# Reading a protein surface through a 72-residue binder

The target is cysteine dioxygenase from Pseudonocardiaceae, a member of an enzyme family that oxidizes the amino acid cysteine. Every structure and every outcome here is computed, judged from predicted complexes and how convincing their interfaces look; nothing has been measured.

Target sequence: MFAVPPNTVAAPPTQDALTHPVRVAMATATDREQWAPLLRYDPDQRWSGLLSRTEHHEVWLLSWLPGQRTRLHDHGGAVGAFTVVNGVLTERVARQDGRGGRIEVVQPLAAGASRVFGPDYVHEVVNEGPDPAVSVHVYRRERREMNEYEFDAVEGLRPTGRRRW

Starting design: MESLEELIKRVLREYAERKGVNDKVLSYEIQLNDDKFLVINVKVIKENGDVVRRIFIYNKKHGKPGVLEYKA

Computed backbone of the complex, before any changes:
């Protein structure tokens, strides 16, 4: 299922730098010959593989055995997207308001579903289902560090670390 | 107790029956095999001569594989 925020600006057809990450993710997902031979699974931790890196985008292939997840994180101001290509994922999105925060749960993200995130987006992705899942993730190359967080229903997001991606 | 080879054959047979196809299996690679999952990449030749690969992502507890197909 395809989801694009209402305020997403359609990129002019002038340069690859203006191509929205969700377009890259969907195109990559469709081109199975480029990624499927590289697909692996790691029973000990979430597996990831870099598919391509250009001046403007990084494209990653991820697999998720049941229970595997990211931490709650941002993308250091980078815009990005992911598309599920097999299985089902759940996205948990941390939202802030004037009294603290909340978690919005987005599920099911089945094959074909896409999510787009802007520079201030804080989320985690998890495989809560009984079967393995596979997704393609694309990040614009503006920043390459992410902040990690813990969520508290009263106090909201609390930074817990920083990780390069 | 079903051997790994017997399991692989059964997974492939059940897929062929479900899809109504008679593709010939040329080879396979095991990408994951633990107590919960079997993941195999299988090279097949279809009746029309096309050669493709299928990644079977099989949950051993409920027996419903996900399948990804791409041109070999």
């Amino acid at each position: 299922m395809f989801a694009v925020p209402p305020n997403t600006v359609a990129a002019p057809p002038t340069q690859d730098a203006l191509t929205h990450p969700v377009r890259v993710a969907m195109a990559t997902a469709t081109d199975r010959e480029q990624w499927a031979p590289l697909l692996r699974y790691d029973p000990d931790q979430r597996w990831s593989g870099l598919l391509s890196r250009t001046e403007h985008h990084e494209v990653w292939l991820l697999s998720w055995l049941p229970g595997q997840r990211t931490r709650l994180h941002d993308h250091g101001g980078a815009v990005g997207a992911f598309t599920v290509v097999n299985g089902v994922l759940t996205e948990r999105v941390a939202r802030q308001d004037g009294r603290g925060g909340r978690i919005e749960v987005v599920q099911p993200l089945a094959a074909g579903a896409s999510r787009v995130f802007g520079p201030d987006y804080v989320h985690e992705v998890v495989n809560e289902g009984p079967d393995p899942a596979v997704s393609v993730h694309v990040y614009r190359r503006e920043r390459r560090e992410m902040n990690e967080y813990e969520f508290d229903a009263v106090e909201g997001l609390r930074p817990t670390g920083r990780r390069r991606w | 107790m079903e051997s790994l080879e017997e399991l692989i054959k059964r997974v492939l047979r059940e897929y062929a029956e479900r899809k109504g196809v008679n593709d010939k299996v040329l080879s396979y690679e095991i990408q994951l095999n633990d107590d919960k999952f079997l993941v195999i990449n299988v090279k097949v030749i279809k009746e029309n001569g096309d050669v493709v690969r299928r990644i079977f992502i099989y949950n051993k507890k409920h027996g419903k594989p996900g399948v990804l197909e791409y041109k070999a």

The binder is a small protein with a helix followed by four strands, and its modelled contacts come from the strands and a loop. On strand 4, Y70 lies against the target's R32, E33, A36 and P37, L68 meets W35 and N86, and K71 sits by E33. On strand 3, I55 covers the target's L39, while I57 touches Y41 and P132. Strand 2 offers F37 to P66 and P132 and V39 to Y41, and L32 on strand 1 reaches P43 and L65. At the far edge, N59 and H62 hydrogen-bond around the target's P130 and D131. The site is thus mostly greasy, with charges at its rim. This design is the first reference; a mutated version replaces it only if it ranks better.

1. What if two greasy side chains, on strands 2 and 3, both become methionine, F37→M/I57→M? The predicted effect is negative, and the reference stays. F37 had covered the target's P66 and P132, and I57 its Y41 and P132; with both changed, the model finds no placement it trusts. Flexible methionines may fill this surface less firmly, but the pair can't be separated.

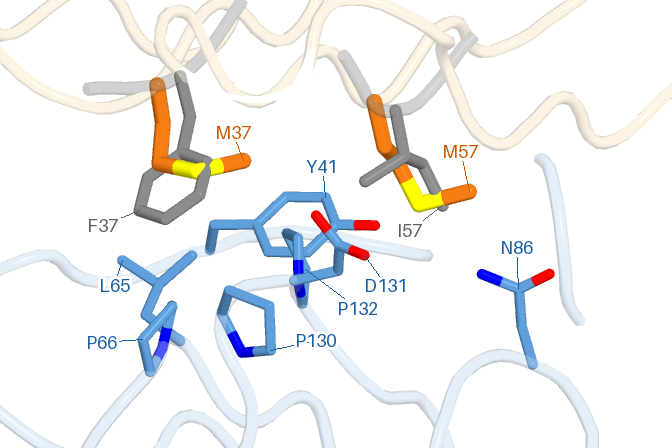
F37→M/I57→M near the target's Y41, L65, P66 and P132, with the old side chains in gray, the new ones in orange and the target's residues in blue. Only one of the repeated predictions is pictured each time, with dashes for its possible hydrogen bonds; the discussion ignores those that don't recur across predictions.

2. Does a longer, positively charged side chain help in the loop, H62→R? The calculation sees practically no difference, so H62 stays in the reference. The histidine hydrogen-bonds to the target's D131; the arginine forms a salt bridge with it and also rests on P130. The charges suit each other, yet the extra contact brings no predicted gain.

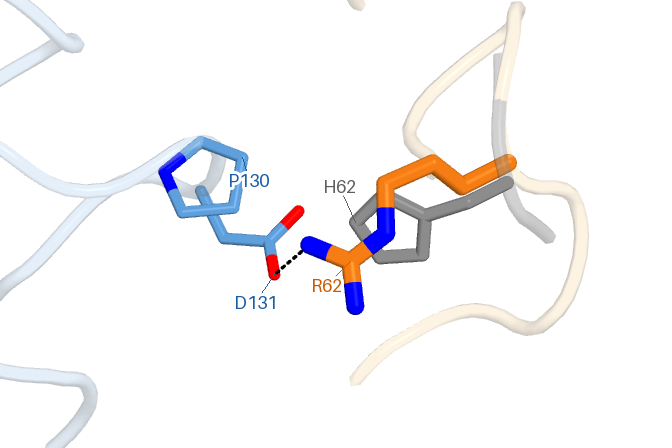
H62→R beside the target's P130 and D131.

3. How does lysine fare at that loop position when strand 2 also changes, F37→L/H62→K? This ranks far worse, and neither mutation is kept. The reference's F37 contacts with P66 and P132, and H62's bond to D131, give way to a complex the model can't place reliably. Leucine lacks the phenylalanine's flat ring, which may matter, but this step alone can't say which mutation does the harm.

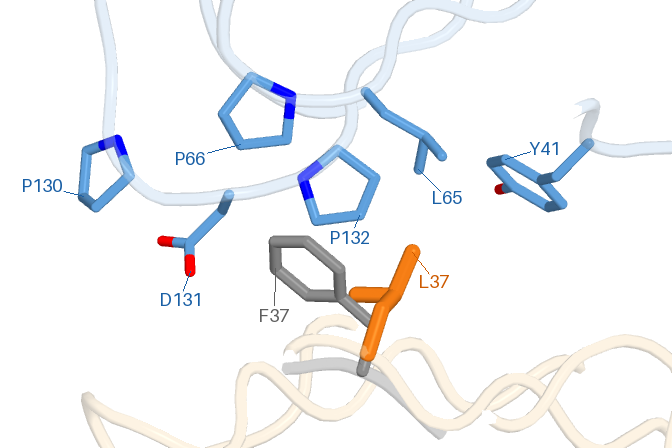
F37→L, laid onto the earlier design's pose, near the target's L65, P66 and P132.

4. Can strand 2 take an acid, with a shortened acid on strand 4, V39→D/E69→D? The pair is strongly disfavored by the calculation, and the reference is unchanged. V39 had lain against the target's Y41, while E69 made only slight contact with R32. No dependable pose remains. A likely reason is the negative charge placed where a greasy side chain met an aromatic one, though E69→D was changed at the same time.

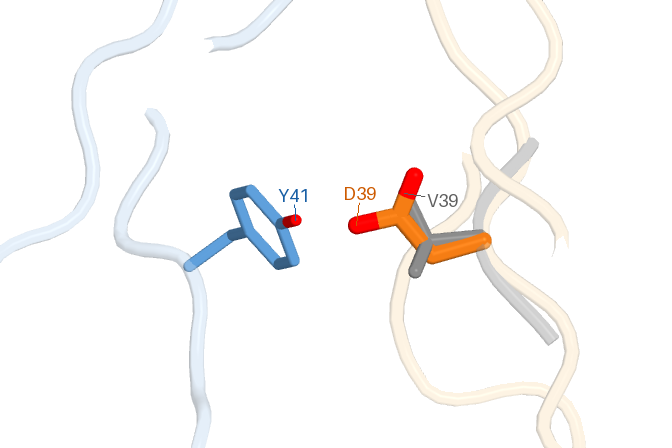
V39→D, laid onto the earlier design's pose, facing the target's Y41.

5. What follows from trimming one strand 3 side chain and adding a polar one on strand 4, I57→V/G66→N? The pair is predicted to boost binding, and both mutations enter the reference. V57 keeps the contacts with Y41 and P132. G66 had no lasting contact, whereas N66 hydrogen-bonds to the target's N86 and lies on P132. H62 loses its bond to D131. The new polar contact may explain the gain, but the two mutations arrived together.

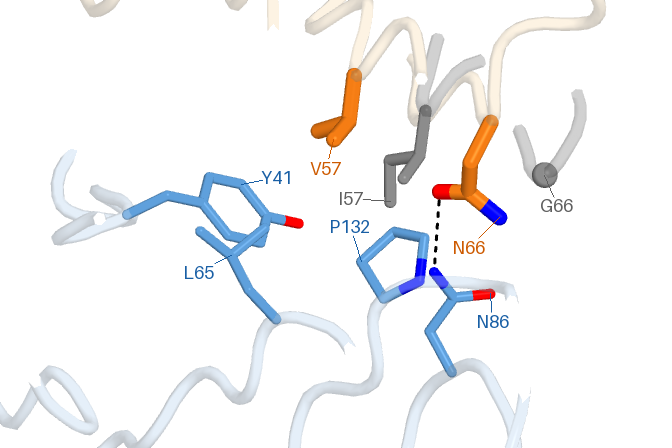
I57→V/G66→N near the target's Y41, L65, N86 and P132.

6. Does it matter if strand 3 returns to isoleucine while the helix is trimmed, L4→V/V57→I? Predicted affinity is about level, and the reference keeps L4 and V57. Position 4 touches nothing steadily on the target in either version, and I57 meets Y41 and P132 just as V57 does. L68 loses its contact with N86 at no visible cost. Valine and isoleucine seem interchangeable here, with the small doubt that L4 changed too.

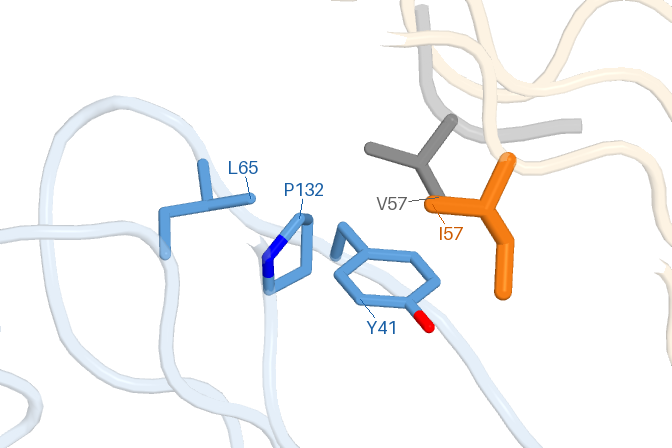
V57→I near the target's Y41, L65 and P132.

7. What if strand 2 gains a positive charge and strand 4 loses its tyrosine ring, V39→R/Y70→T? Predicted affinity is far lower, and the reference holds. V39 had covered Y41, and Y70 had lain across R32, A36 and P37; the model now has no pose it can stand behind. Threonine is too small to replace a tyrosine's reach, and arginine brings charge to a greasy spot. Either could be responsible.

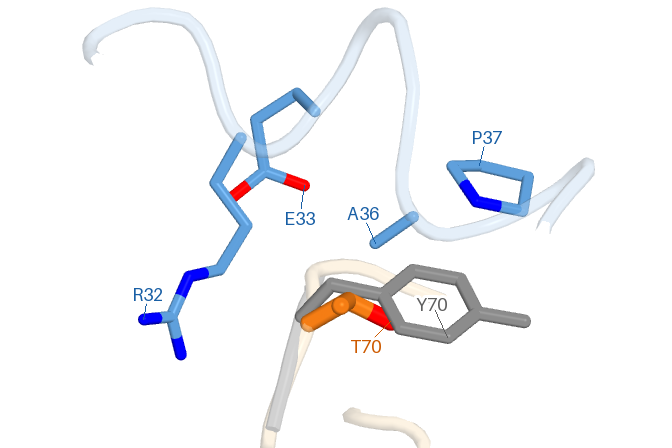
Y70→T, laid onto the earlier design's pose, near the target's R32, E33, A36 and P37.

8. Is the positive charge near the end of strand 4 particular about its shape, K71→R? The two versions rank about equal, and K71 stays. Both side chains lie against the target's E33, although the backbone hydrogen bond from position 71 to E33 disappears. Since either residue puts a positive charge beside a negative one, the similar outcome is reasonable.

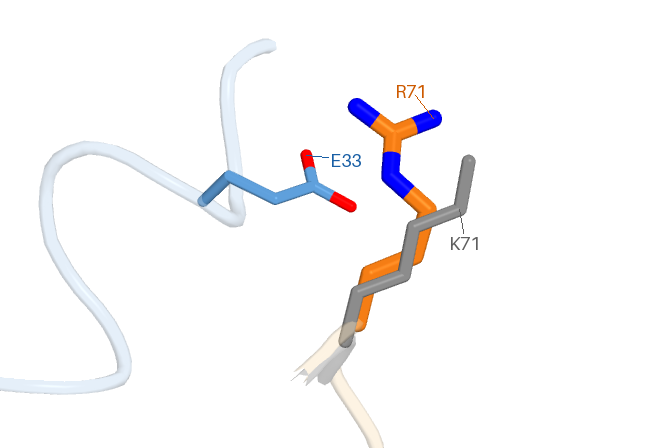
K71→R beside the target's E33.

9. How does strand 4 respond to a smaller polar residue and an acid, N66→S/Y70→D? The step ranks far worse, and the reference is retained. S66 still touches P132 but loses the hydrogen bond to N86, while D70 keeps only A36 of the tyrosine's R32, A36 and P37. Q31 gains contacts with R40 and the backbone of Y41, which do not compensate. The lost ring is a plausible cause, but the serine may contribute.

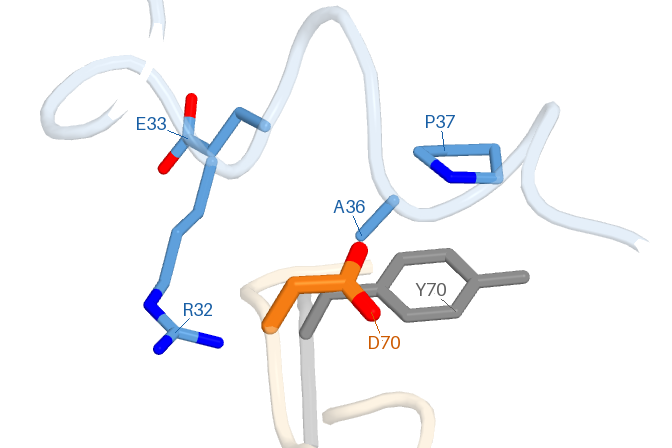
Y70→D near the target's R32, E33, A36 and P37.

10. Will a longer, unbranched side chain serve on strand 3, I55→M? It is predicted to diminish binding severely, and I55 remains. The isoleucine sits firmly on the target's L39, which the methionine scarcely meets. L68 also lets go of N86, but the same loss came without penalty in step 6. The weaker cover over L39 is the likelier reason.

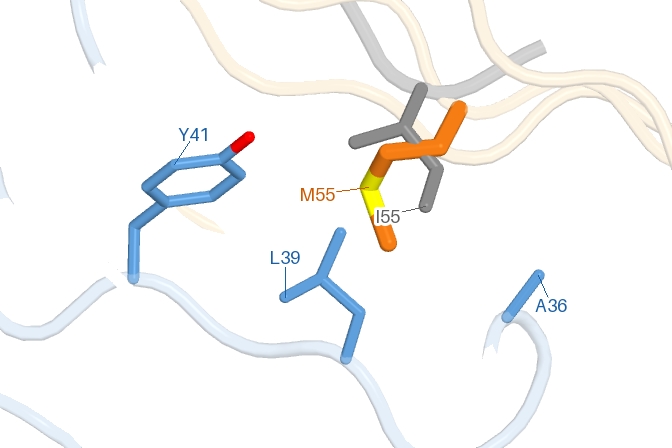
I55→M near the target's A36, L39 and Y41.

11. What does a purely greasy residue do in the loop, H62→L? It is favored by the calculation, and L62 joins the reference. In the current reference H62 has only a faint contact with the target's P130; L62 rests on it properly. Nearby, the binder's K64 now forms a salt bridge with D131. A nonpolar side chain plausibly suits a proline better than histidine does.

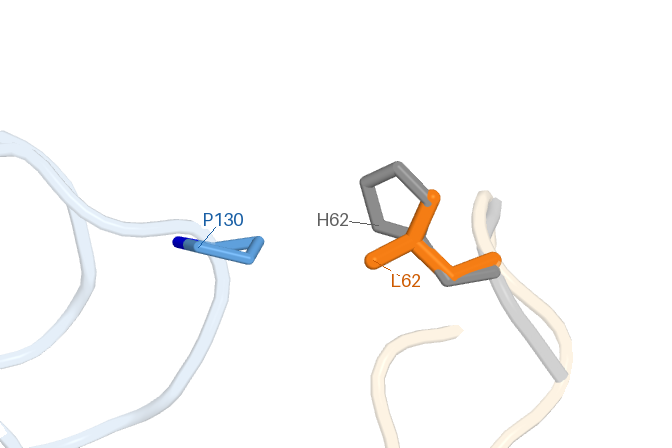
H62→L beside the target's P130.

12. Can leucine alone stand in for the strand 2 phenylalanine, F37→L? This version ranks far worse, and F37 stays. The ring had covered both L65 and P66, but leucine keeps only L65, and K64 loses its salt bridge with D131. With F37→L now tested singly, the lost aromatic ring looks costly by itself, which makes it a probable contributor to the result of step 3.

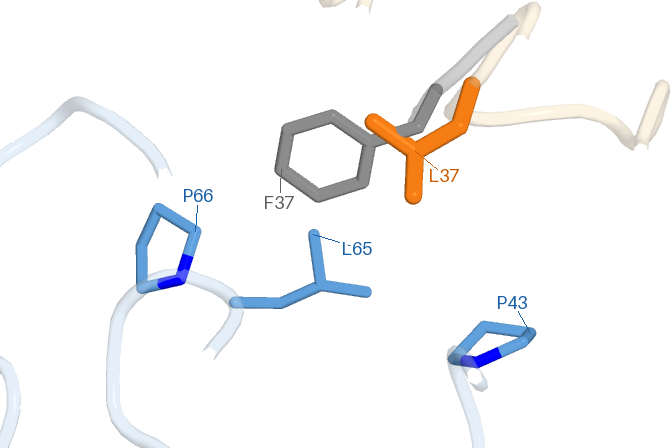
F37→L near the target's P43, L65 and P66.

13. What if strand 1 gains a ring while strand 3 loses a little bulk, Q31→Y/I55→V? The predicted effect is strongly negative, and neither mutation is adopted. Y31 does more than Q31 did, touching L39 as well as R40 and hydrogen-bonding to R40. V55, however, leaves L39 and only brushes A36, while K64 loses D131 and N66 loses P132. Valine may be too short to cover L39, though the tyrosine could also disturb the fit.

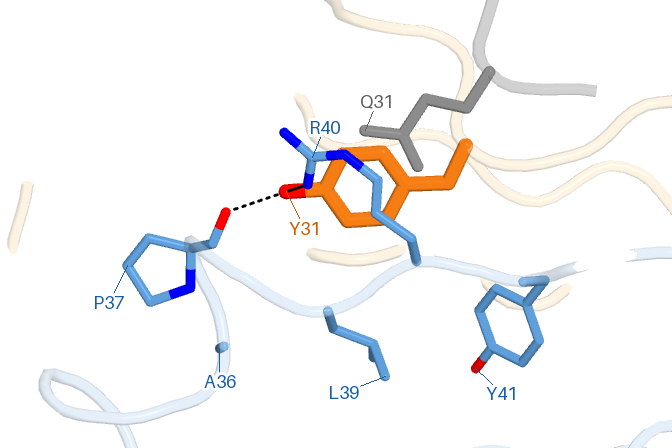
Q31→Y/I55→V near the target's A36, P37, L39, R40 and Y41.

14. Would a small polar side chain do as well in the loop, L62→N? Predicted affinity is lower, and L62 is kept. The leucine's contact with P130 vanishes with nothing steady in its place, and the salt bridge between K64 and D131 goes too. Asparagine is polar, so it probably gains less from lying by a proline.

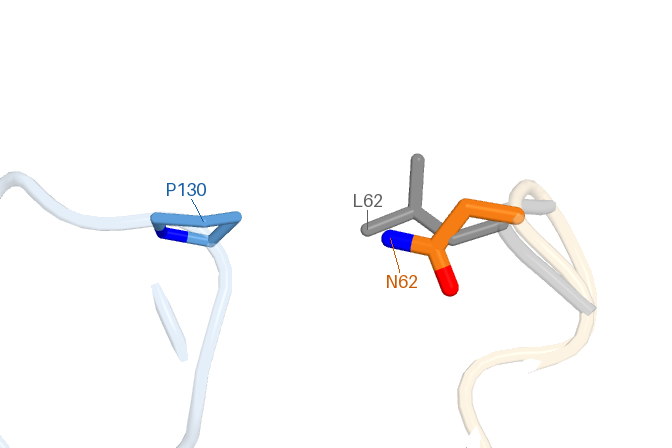
L62→N beside the target's P130.

15. Does strand 4 tolerate a positive charge in place of leucine, L68→K? It ranks far worse, leaving the reference as it was. L68 had covered R32, W35 and N86; with lysine there, the model no longer commits to a pose. A charged side chain probably pays a price for replacing a greasy one against the tryptophan, with the target's own positive R32 close by.

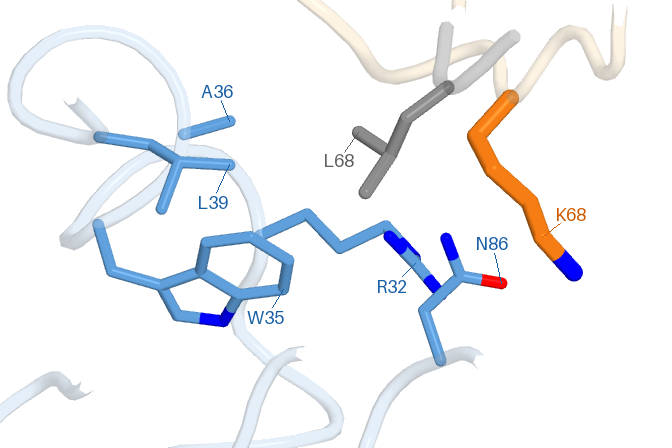
L68→K near the target's R32, W35, A36, L39 and N86.

16. What happens when the helix is trimmed and the strand 2 ring gains a hydroxyl, I8→A/F37→Y? The pair ranks better and becomes part of the reference. Position 8 has no steady contact with the target before or after, and Y37 covers L65 and P66 just as F37 did. K71 even loses its backbone bond to E33. The contacts therefore don't explain the gain, nor show which mutation brings it.

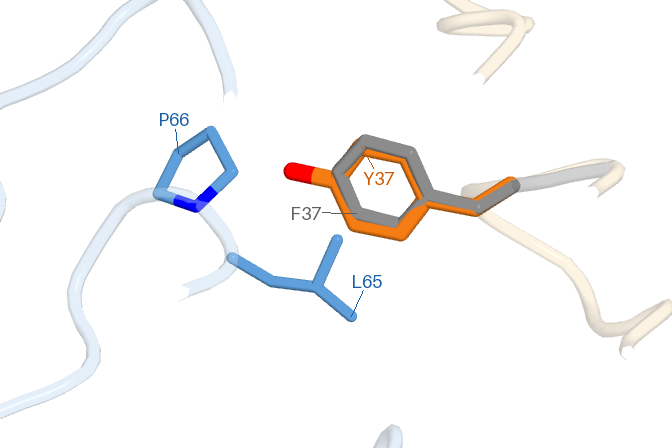
F37→Y near the target's L65 and P66.

17. Can strand 4 carry two large aromatic residues, N66→F/E69→W? The calculation disfavors them, and the reference stands. F66 touches N86, D131 and P132, more residues than N66 reached, but gives up the hydrogen bond to N86. Position 69 keeps its backbone bond to R32. Losing that polar partner may count for more than added bulk, though W69 may share the blame.

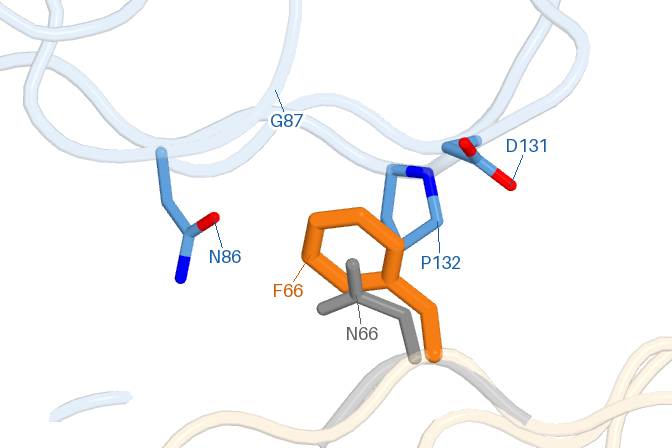
N66→F near the target's N86, G87, D131 and P132.

18. Is leucine as good as valine on strand 3, V57→L? Predicted affinity falls a long way, and V57 remains. Leucine keeps Y41 and P132 and even adds L65, so the contacts don't account for the drop. Size alone is a poor explanation, because equally large isoleucine did well here. Shape may matter: valine and isoleucine branch right beside the backbone, and leucine branches farther out.

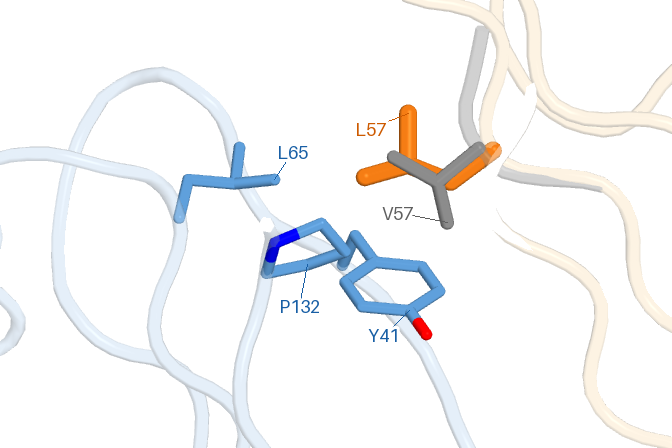
V57→L near the target's Y41, L65 and P132.

19. How do two polar replacements on strands 3 and 4 behave, I55→N/Y70→K? Together they are predicted to diminish binding drastically, and the reference is unchanged. I55 had covered L39, and Y70 had spanned R32, A36 and P37; the model offers no credible arrangement without them. Polar asparagine is a poor match for a leucine, and lysine has no ring, but the two effects can't be divided.

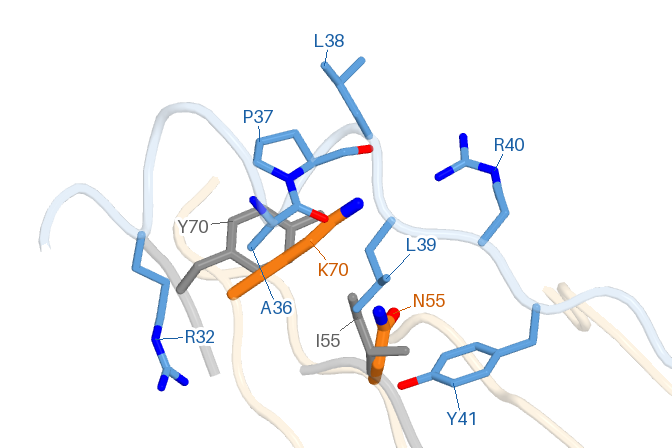
I55→N/Y70→K, laid onto the earlier design's pose, near the target's R32, A36, P37, L39 and Y41.

The best design overall is the reference left by step 16, with I8→A, F37→Y, I57→V, H62→L and G66→N. It ranks far better than the starting design, and its modelled interface is confident.

Final design: MESLEELAKRVLREYAERKGVNDKVLSYEIQLNDDKYLVINVKVIKENGDVVRRIFVYNKKLGKPNVLEYKA

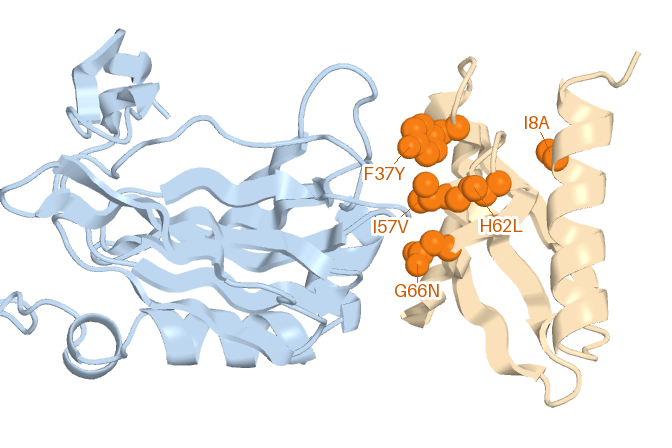
The whole final complex, with the target in pale blue, the binder in pale orange and the side chains that differ from the start as orange spheres.

What does this target want from a binder? The predictions favor a greasy, well-shaped centre with matched polar contacts around it. Position 37 calls for an aromatic ring over L65 and P66: phenylalanine and tyrosine both serve, while leucine alone is costly. Position 55 needs isoleucine against L39; methionine fails by itself, and valine and asparagine fare badly in company. Position 57 accepts valine or isoleucine beside Y41 and P132, but not leucine.

On strand 4, L68 should stay greasy against W35, since lysine there is heavily disfavored. Y70 appears to need its ring over R32, A36 and P37, and V39 appears to need to stay uncharged against Y41, but every test of those two included another mutation. Asparagine at 66, bonded to N86, looks useful with the same reservation.

At the rim, leucine at 62 suits P130 better than histidine or asparagine, and a positive charge at 71, lysine or arginine, suits E33. The K64 salt bridge with D131 accompanies the better designs, though it was never tested directly. Above all, the predictions advise against putting charge into the greasy centre, and against counting contacts as if more were always better.